The target is a lytic transglycosylase domain-containing protein from Chromobacteriaceae.

Target sequence: PSRRFSVPYLLLMALKVKESGVQFSNPYITGHNRNGSNDISYWQINDNWLPKLARYNIDRARLYDPCVNVQVAAWLLSSEVRRTGSWVAGIGAYHSPTPSKAQPYAAHVLKIWAELRRNHPGWE

Starting binder sequence: SLKAFIEFLLSIDDDDLDENDNSSFGMLIRYAKSLAKQYKSLKEAGSSEDNDEKAENILTILAFAREEYKFILRKRASQ

Predicted structure:
Amino acid sequence: PSRRFSVPYLLLMALKVKESGVQFSNPYITGHNRNGSNDISYWQINDNWLPKLARYNIDRARLYDPCVNVQVAAWLLSSEVRRTGSWVAGIGAYHSPTPSKAQPYAAHVLKIWAELRRNHPGWE
Amino acid sequence: SLKAFIEFLLSIDDDDLDENDNSSFGMLIRYAKSLAKQYKSLKEAGSSEDNDEKAENILTILAFAREEYKFILRKRASQ
Repeated sequence: PSRRFSVPYLLLMALKVKESGVQFSNPYITGHNRNGSNDISYWQINDNWLPKLARYNIDRARLYDPCVNVQVAAWLLSSEVRRTGSWVAGIGAYHSPTPSKAQPYAAHVLKIWAELRRNHPGWE
Repeated sequence: SLKAFIEFLLSIDDDDLDENDNSSFGMLIRYAKSLAKQYKSLKEAGSSEDNDEKAENILTILAFAREEYKFILRKRASQ
């Protein structure tokens, strides 16, 4: 998935750790938002994306598949990076357009990404 | 250094930034300068737990923006 959307593998892992922790024990993890929407699986993809994802035969059940979930996350992140022009801006925008929410998120993800790169030398 | 990078960003003329440059480099520099301004404003507003946390998050982002900036410069130099 990282190759298809030009997103580093360890960055996708950093997003996963931030969104759902280090464990891969429960792909059915679901976040519930106050507006009634839900965040699905390891990368916490919001189900408001389902209408657009239907074009690619990705329904709610498919989105719980970790292989599908990570591909959607990579697509969304790469779109934000392209739109904003940088990894640092794209990571924040992936989470929120609001600076007060985007900045703490981006800072945390970047720290996790750096830690993963340090602990996994030679990985992308 | 990161301090030098922030001083560099703050020294850039705003007129030089508004060139309609939609390249990754142009967008990164505008974003980073915006963060440098926020950082300076937070430090001038005085110390508080909230302001210090916000400033620390911005500083973290700027450290990585500096690395992304250096990578882009090296890539251009190799072309």

All structures here are computed, as is every gain, loss or preservation of binding, and none is measured.

The first mutant, L28V, is predicted to be strongly deleterious. L28, in binder helix 2, rests against S86 in a target loop, and with valine the complex can no longer be modelled reliably. Valine is shorter and branches next to the backbone, so it may fail to reach the loop. The starting design remains the baseline.

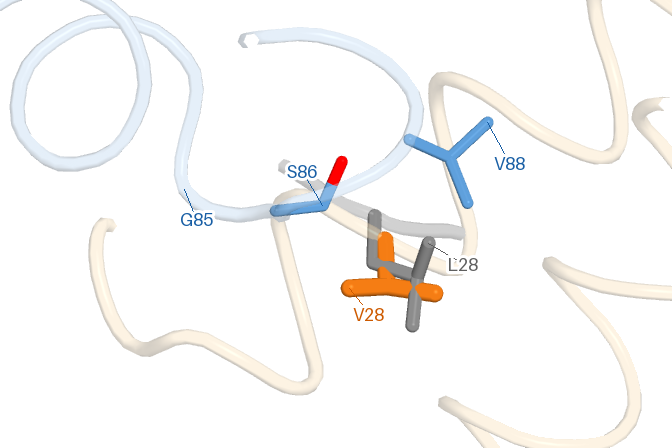
L28V beside target G85, S86 and V88, with the old side chain gray, the new one orange and target residues blue. These views use one predicted model apiece and draw its polar contacts as dashes; the discussion ignores those that don't recur across predictions.

I61N is also predicted to be strongly deleterious. From binder helix 3, I61 lies against Q103, A106 and A107 of a target helix, whereas the mutant finds no convincing binding mode. The alanines offer only methyl side chains, which probably make poor neighbors for a polar amide.

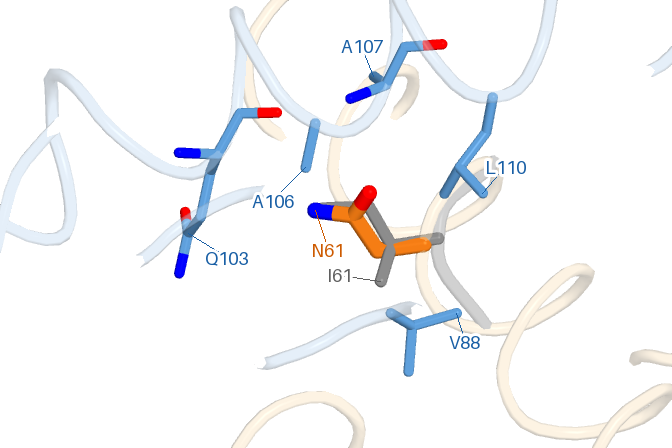
I61N overlaid on the baseline pose, near target Q103, A106 and A107.

For L28D/L35F/F64H/E68D, the prediction is strongly deleterious, with no dependable pose. In the baseline, binder L35 grazes target Q103, and F64 covers target L110 and A114. Binder E68 lies against target S86 and W87 and hydrogen-bonds to the backbone of W87 and V88. Aspartate may be too short for those bonds, and positions 28 and 64 become more polar, but the effects cannot be separated.

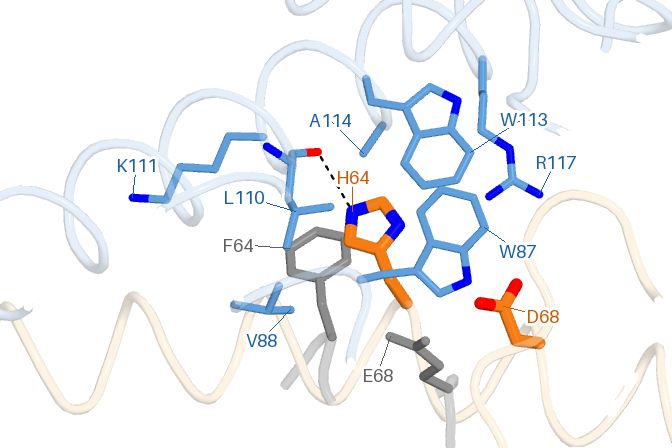
F64H and E68D near target W87, V88, L110 and A114.

L28M/I61L/F64S is predicted to be neutral and is not retained. M28 keeps the contact with target S86, while L61 preserves the isoleucine's contacts and adds target V88. The small S64 still meets target L110 but loses A114. Binder S24, M27 and T60 gain packing against target G85, R83 and L110, respectively, so gains may offset the missing ring.

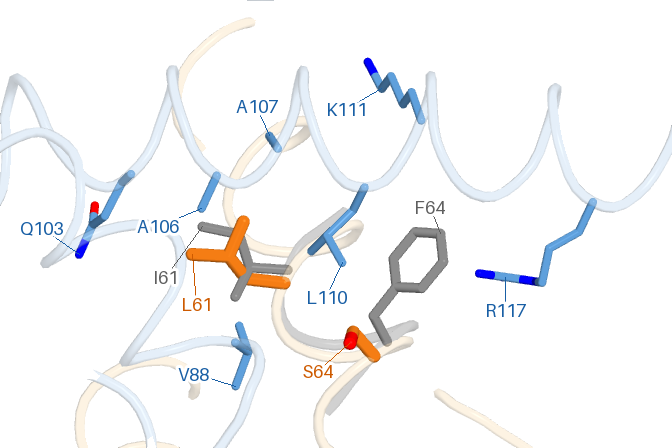
I61L and F64S near target V88, Q103, A107 and L110.

F25E is predicted to be beneficial and becomes the baseline. Neither side chain at this helix 2 position makes a lasting contact with the target, and binder S24 even loses its hydrogen bond to the backbone of target G85. The contacts do not explain the gain.

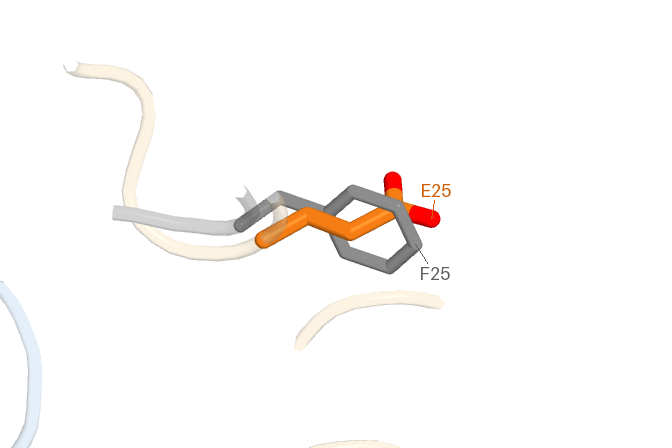
F25E, with no target residue close enough to show.

A strongly deleterious effect is predicted for F64V. Valine keeps target L110 and picks up V88 but does not reach A114, and binder E68 loses its hydrogen bond to the target V88 backbone. Since serine was tolerated at 64 alongside other substitutions, the lost bond may matter more than the lost ring.

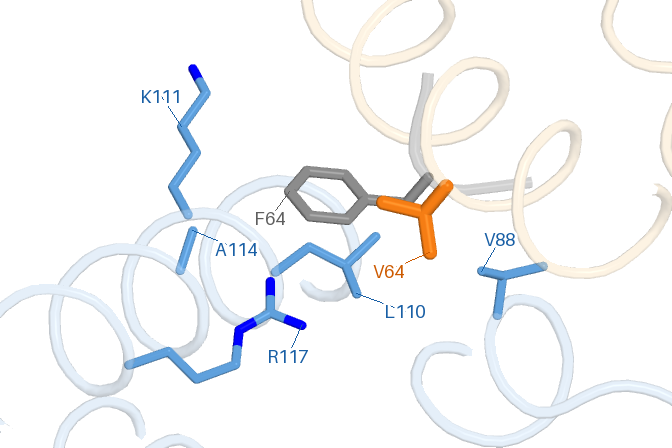
F64V near target V88, L110 and A114.

The mutant N22K/S24N/S41A is predicted to be beneficial and is carried forward. Binder positions 22, in a loop, and 41, in helix 2, have no persistent target contact before or after, and N24 only brushes target G85, as serine did. Alanine favors helices and might steady the binder, but no single substitution can be credited.

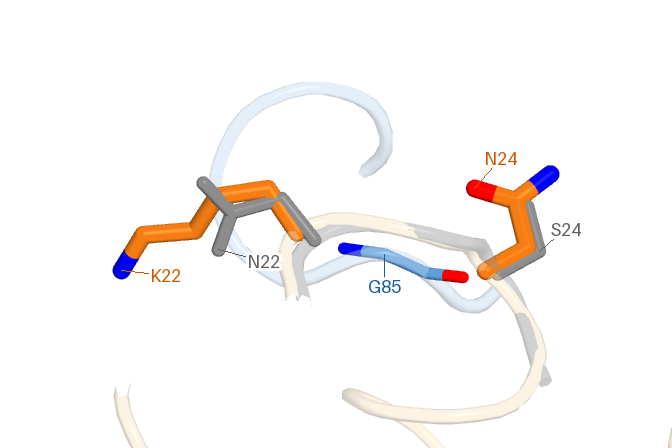
S24N and N22K, with target G85.

L28I/Y31L/L35F/E68G is predicted to be strongly deleterious and yields no reliable complex. It alters three helix 2 residues: L28 on target S86, Y31 on target V88 and A89, and L35, which now packs against target Q103. Glycine also removes the carboxylate through which binder E68 can bond to the target backbone, and may loosen helix 3. Any of these could contribute.

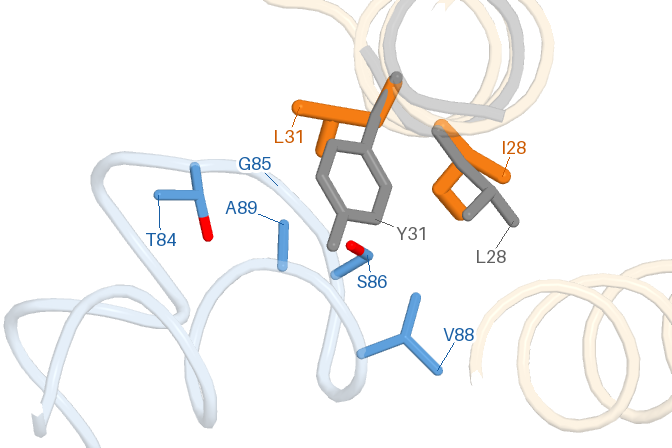
Y31L and L28I overlaid on the baseline pose, near target S86, V88 and A89.

With F64V/K75E/R76K, the predicted effect is neutral, and the baseline stands. V64 again trades target A114 for V88, but binder E68 keeps its hydrogen bonds, while binder N24 and I61 gain packing on target G85 and V88, respectively. Positions 75 and 76, late in helix 3, form no regular target contacts. The cost of F64V evidently depends on the surrounding sequence.

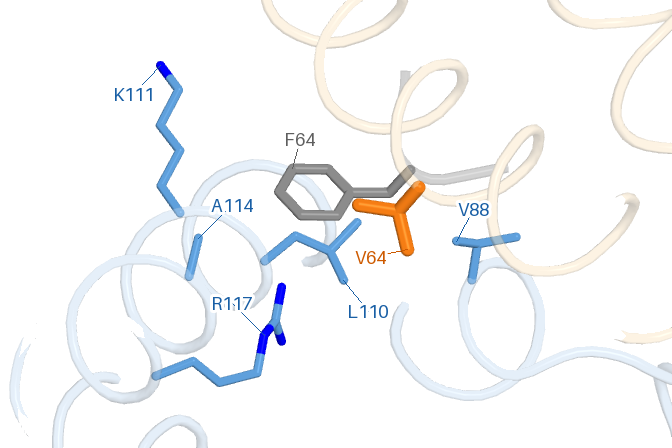
F64V beside target V88, L110 and A114.

E7R/D13P/S23T/K75E is predicted to be beneficial, giving a new baseline. The substitutions fall in binder helix 1 (position 7), loops (13 and 23) and helix 3 (75), and none engages the target consistently before or after. Proline may stiffen its loop, and the binder's charges are redistributed, but the interface offers no direct explanation.

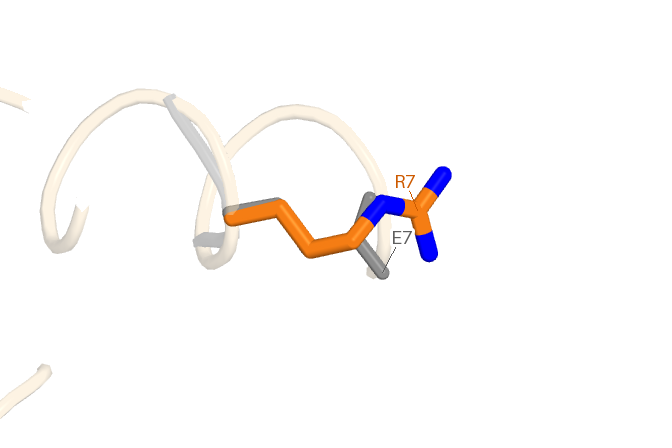
E7R, with no target residue near enough to draw.

The conservative substitution E56D is predicted to be neutral and is not adopted. Glutamate and aspartate at this helix 3 position both form a salt bridge with target K111. The long, flexible lysine can presumably accommodate the shorter acid.

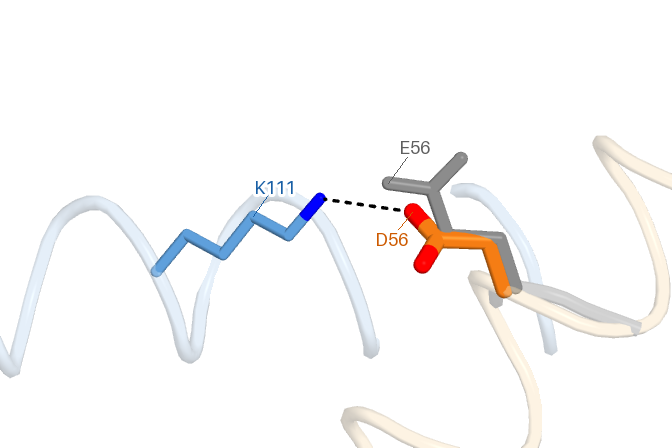
E56D with target K111.

Y31M is predicted to be strongly deleterious. Tyrosine spans target V88 and A89, whereas methionine touches only V88. Binder I61 gains a contact with target V88, but binder F64 slips off target A114. A broad, rigid ring appears to seat helix 2 in a way that a flexible nonpolar chain cannot.

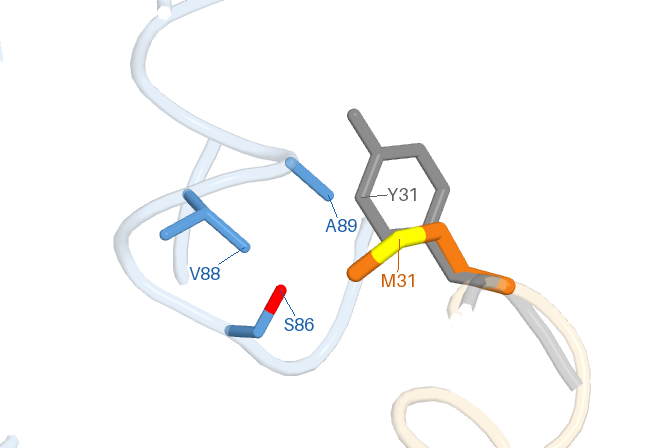
Y31M near target S86, V88 and A89.

The prediction for Q38R/N57Y/F64G/E68F is strongly deleterious, and the mutant's placement is uncertain. In the baseline, binder Q38 hydrogen-bonds to target Q103 and binder N57 sits against target A107. Both become bulkier, while position 64 loses its side chain and phenylalanine at 68 cannot make the glutamate's hydrogen bonds. The individual contributions are unresolved.

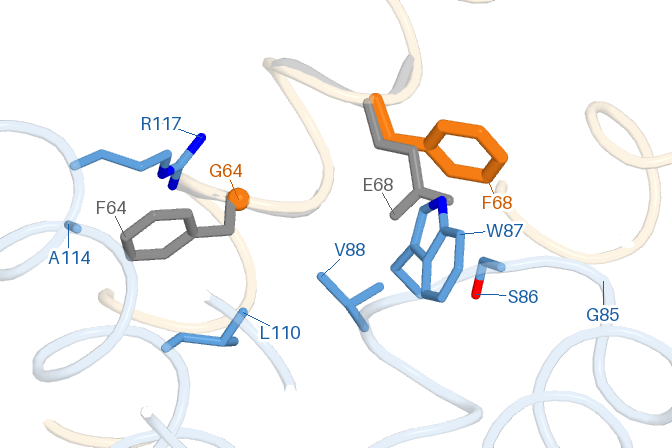
E68F and F64G overlaid on the baseline pose, near target W87, V88, L110 and A114.

N24V/L35F/A65R/E68D is likewise predicted to be strongly deleterious, leaving no credible pose. Binder N24 and A65 only skim target G85 and V88, respectively, and arginine at 65 may crowd the space beside V88. The mutant also enlarges the residue on target Q103 and shortens the acid at 68, repeating two substitutions from the unfavorable L28D/L35F/F64H/E68D, so the cause is ambiguous.

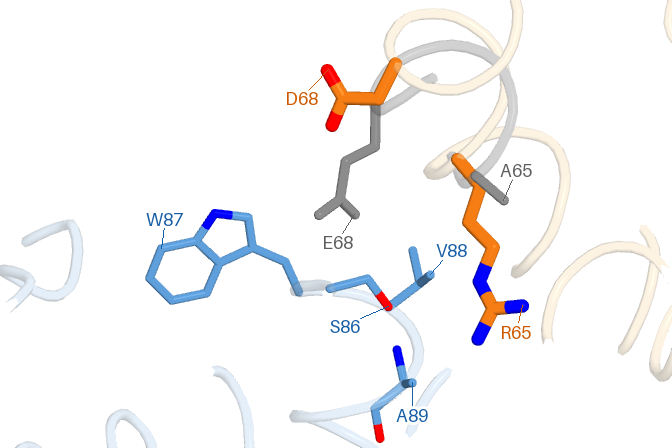
E68D and A65R overlaid on the baseline pose, near target S86, W87, V88 and A89.

On its own, N57F is predicted to be strongly deleterious. The compact asparagine in helix 3 fits against target A107, but no trustworthy complex emerges with phenylalanine. There may be too little room for a ring, which would also fit the result for the mutant containing N57Y.

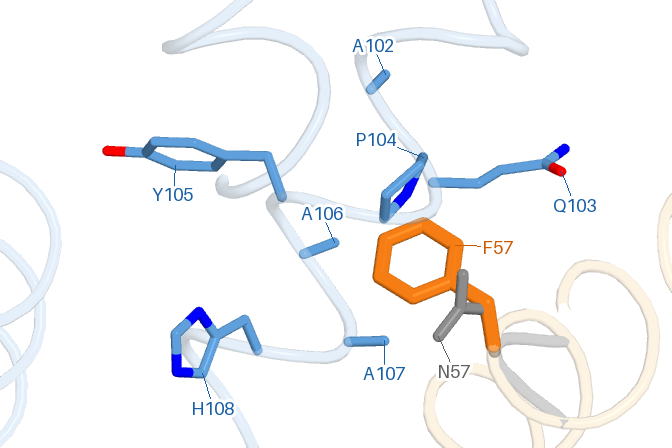
N57F overlaid on the baseline pose, near target Q103, P104 and A107.

F64V/R76K/S78A is predicted to be neutral, so the baseline is unchanged. V64 contacts target V88 and L110 in place of L110 and A114, binder I61 also reaches target V88, and positions 76 and 78 make no sustained target contact. Both neutral F64V mutants preserve the hydrogen bonds of binder E68. Both also carry R76K and the substitutions adopted since F64V was tested alone, so the source of the tolerance is unclear.

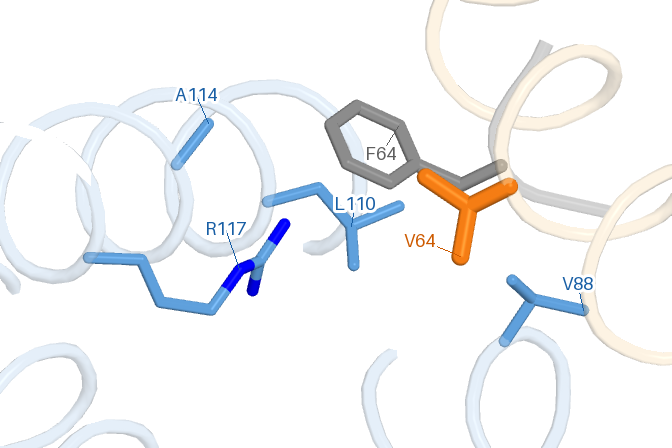
F64V with target V88, L110 and A114.

The reversion N24S is predicted to be neutral, and asparagine stays. Either side chain makes only glancing contact with target G85. This suggests that S24N contributed little to the earlier gain from N22K/S24N/S41A.

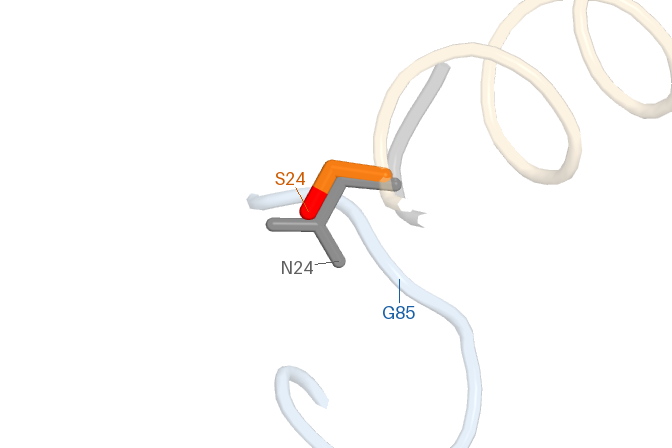
N24S beside target G85.

M27E/Y31M/E56N/T60Q is predicted to be strongly deleterious, with no well-defined binding mode. It puts a charge where binder M27 lies on target T84 and G85, removes the charge that pairs with target K111, and lengthens binder T60, which sits against target A107 and K111. Y31M was already strongly deleterious alone and could be sufficient, so little can be concluded about the others.

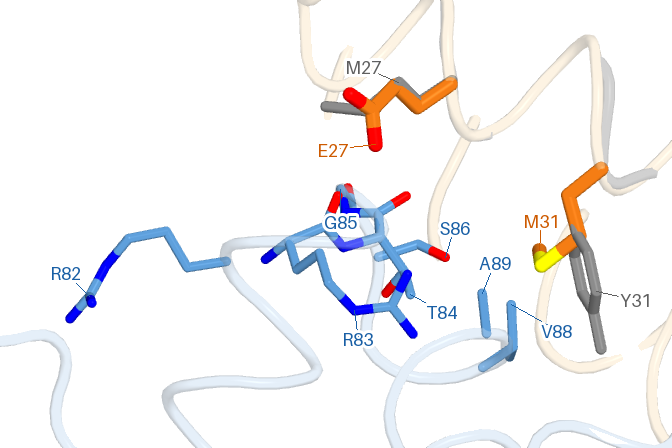
M27E and Y31M overlaid on the baseline pose, near target T84, G85, V88 and A89.

The best design overall carries E7R/D13P/N22K/S23T/S24N/F25E/S41A/K75E. Its interface is modelled with confidence, and together these substitutions are predicted to be strongly beneficial relative to the start, although all lie outside the main contacts.

Final binder sequence: SLKAFIRFLLSIPDDDLDENDKTNEGMLIRYAKSLAKQYKALKEAGSSEDNDEKAENILTILAFAREEYKFILRERASQ

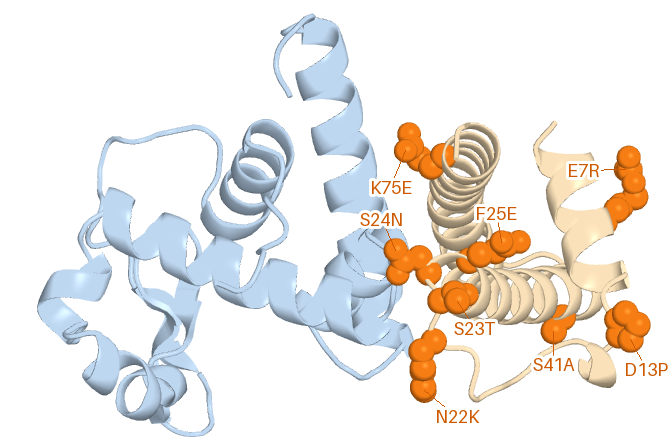
The final complex, with the target pale blue, the binder pale orange and side chains that differ from the start as orange spheres.

The predictions favor a binder whose helices 2 and 3 cover target residues T84 to A89 and the target helix running through Q103 to A114. On helix 2, they favor the tyrosine ring at 31 over target V88 and A89, and leucine at 28 against target S86, with methionine tolerated in combination. Binder M27, L35 and Q38 complete this face, although none was varied alone.

On helix 3, the predictions favor a nonpolar residue at 61 against target A106 and A107, and compact asparagine at 57, with T60 alongside. Either acid at 56 pairs with target K111. Phenylalanine at 64 is the safest cover for target L110 and A114, as smaller residues are tolerated only in some contexts. Glutamate at 68 appears worth preserving for its bonds to the backbone of target W87 and V88, though it was replaced only in combinations.

The substitutions predicted to be most clearly worth avoiding are valine at 28, methionine at 31, phenylalanine at 57 and asparagine at 61. The computed gains come from keeping the main contacts intact and varying the binder around them.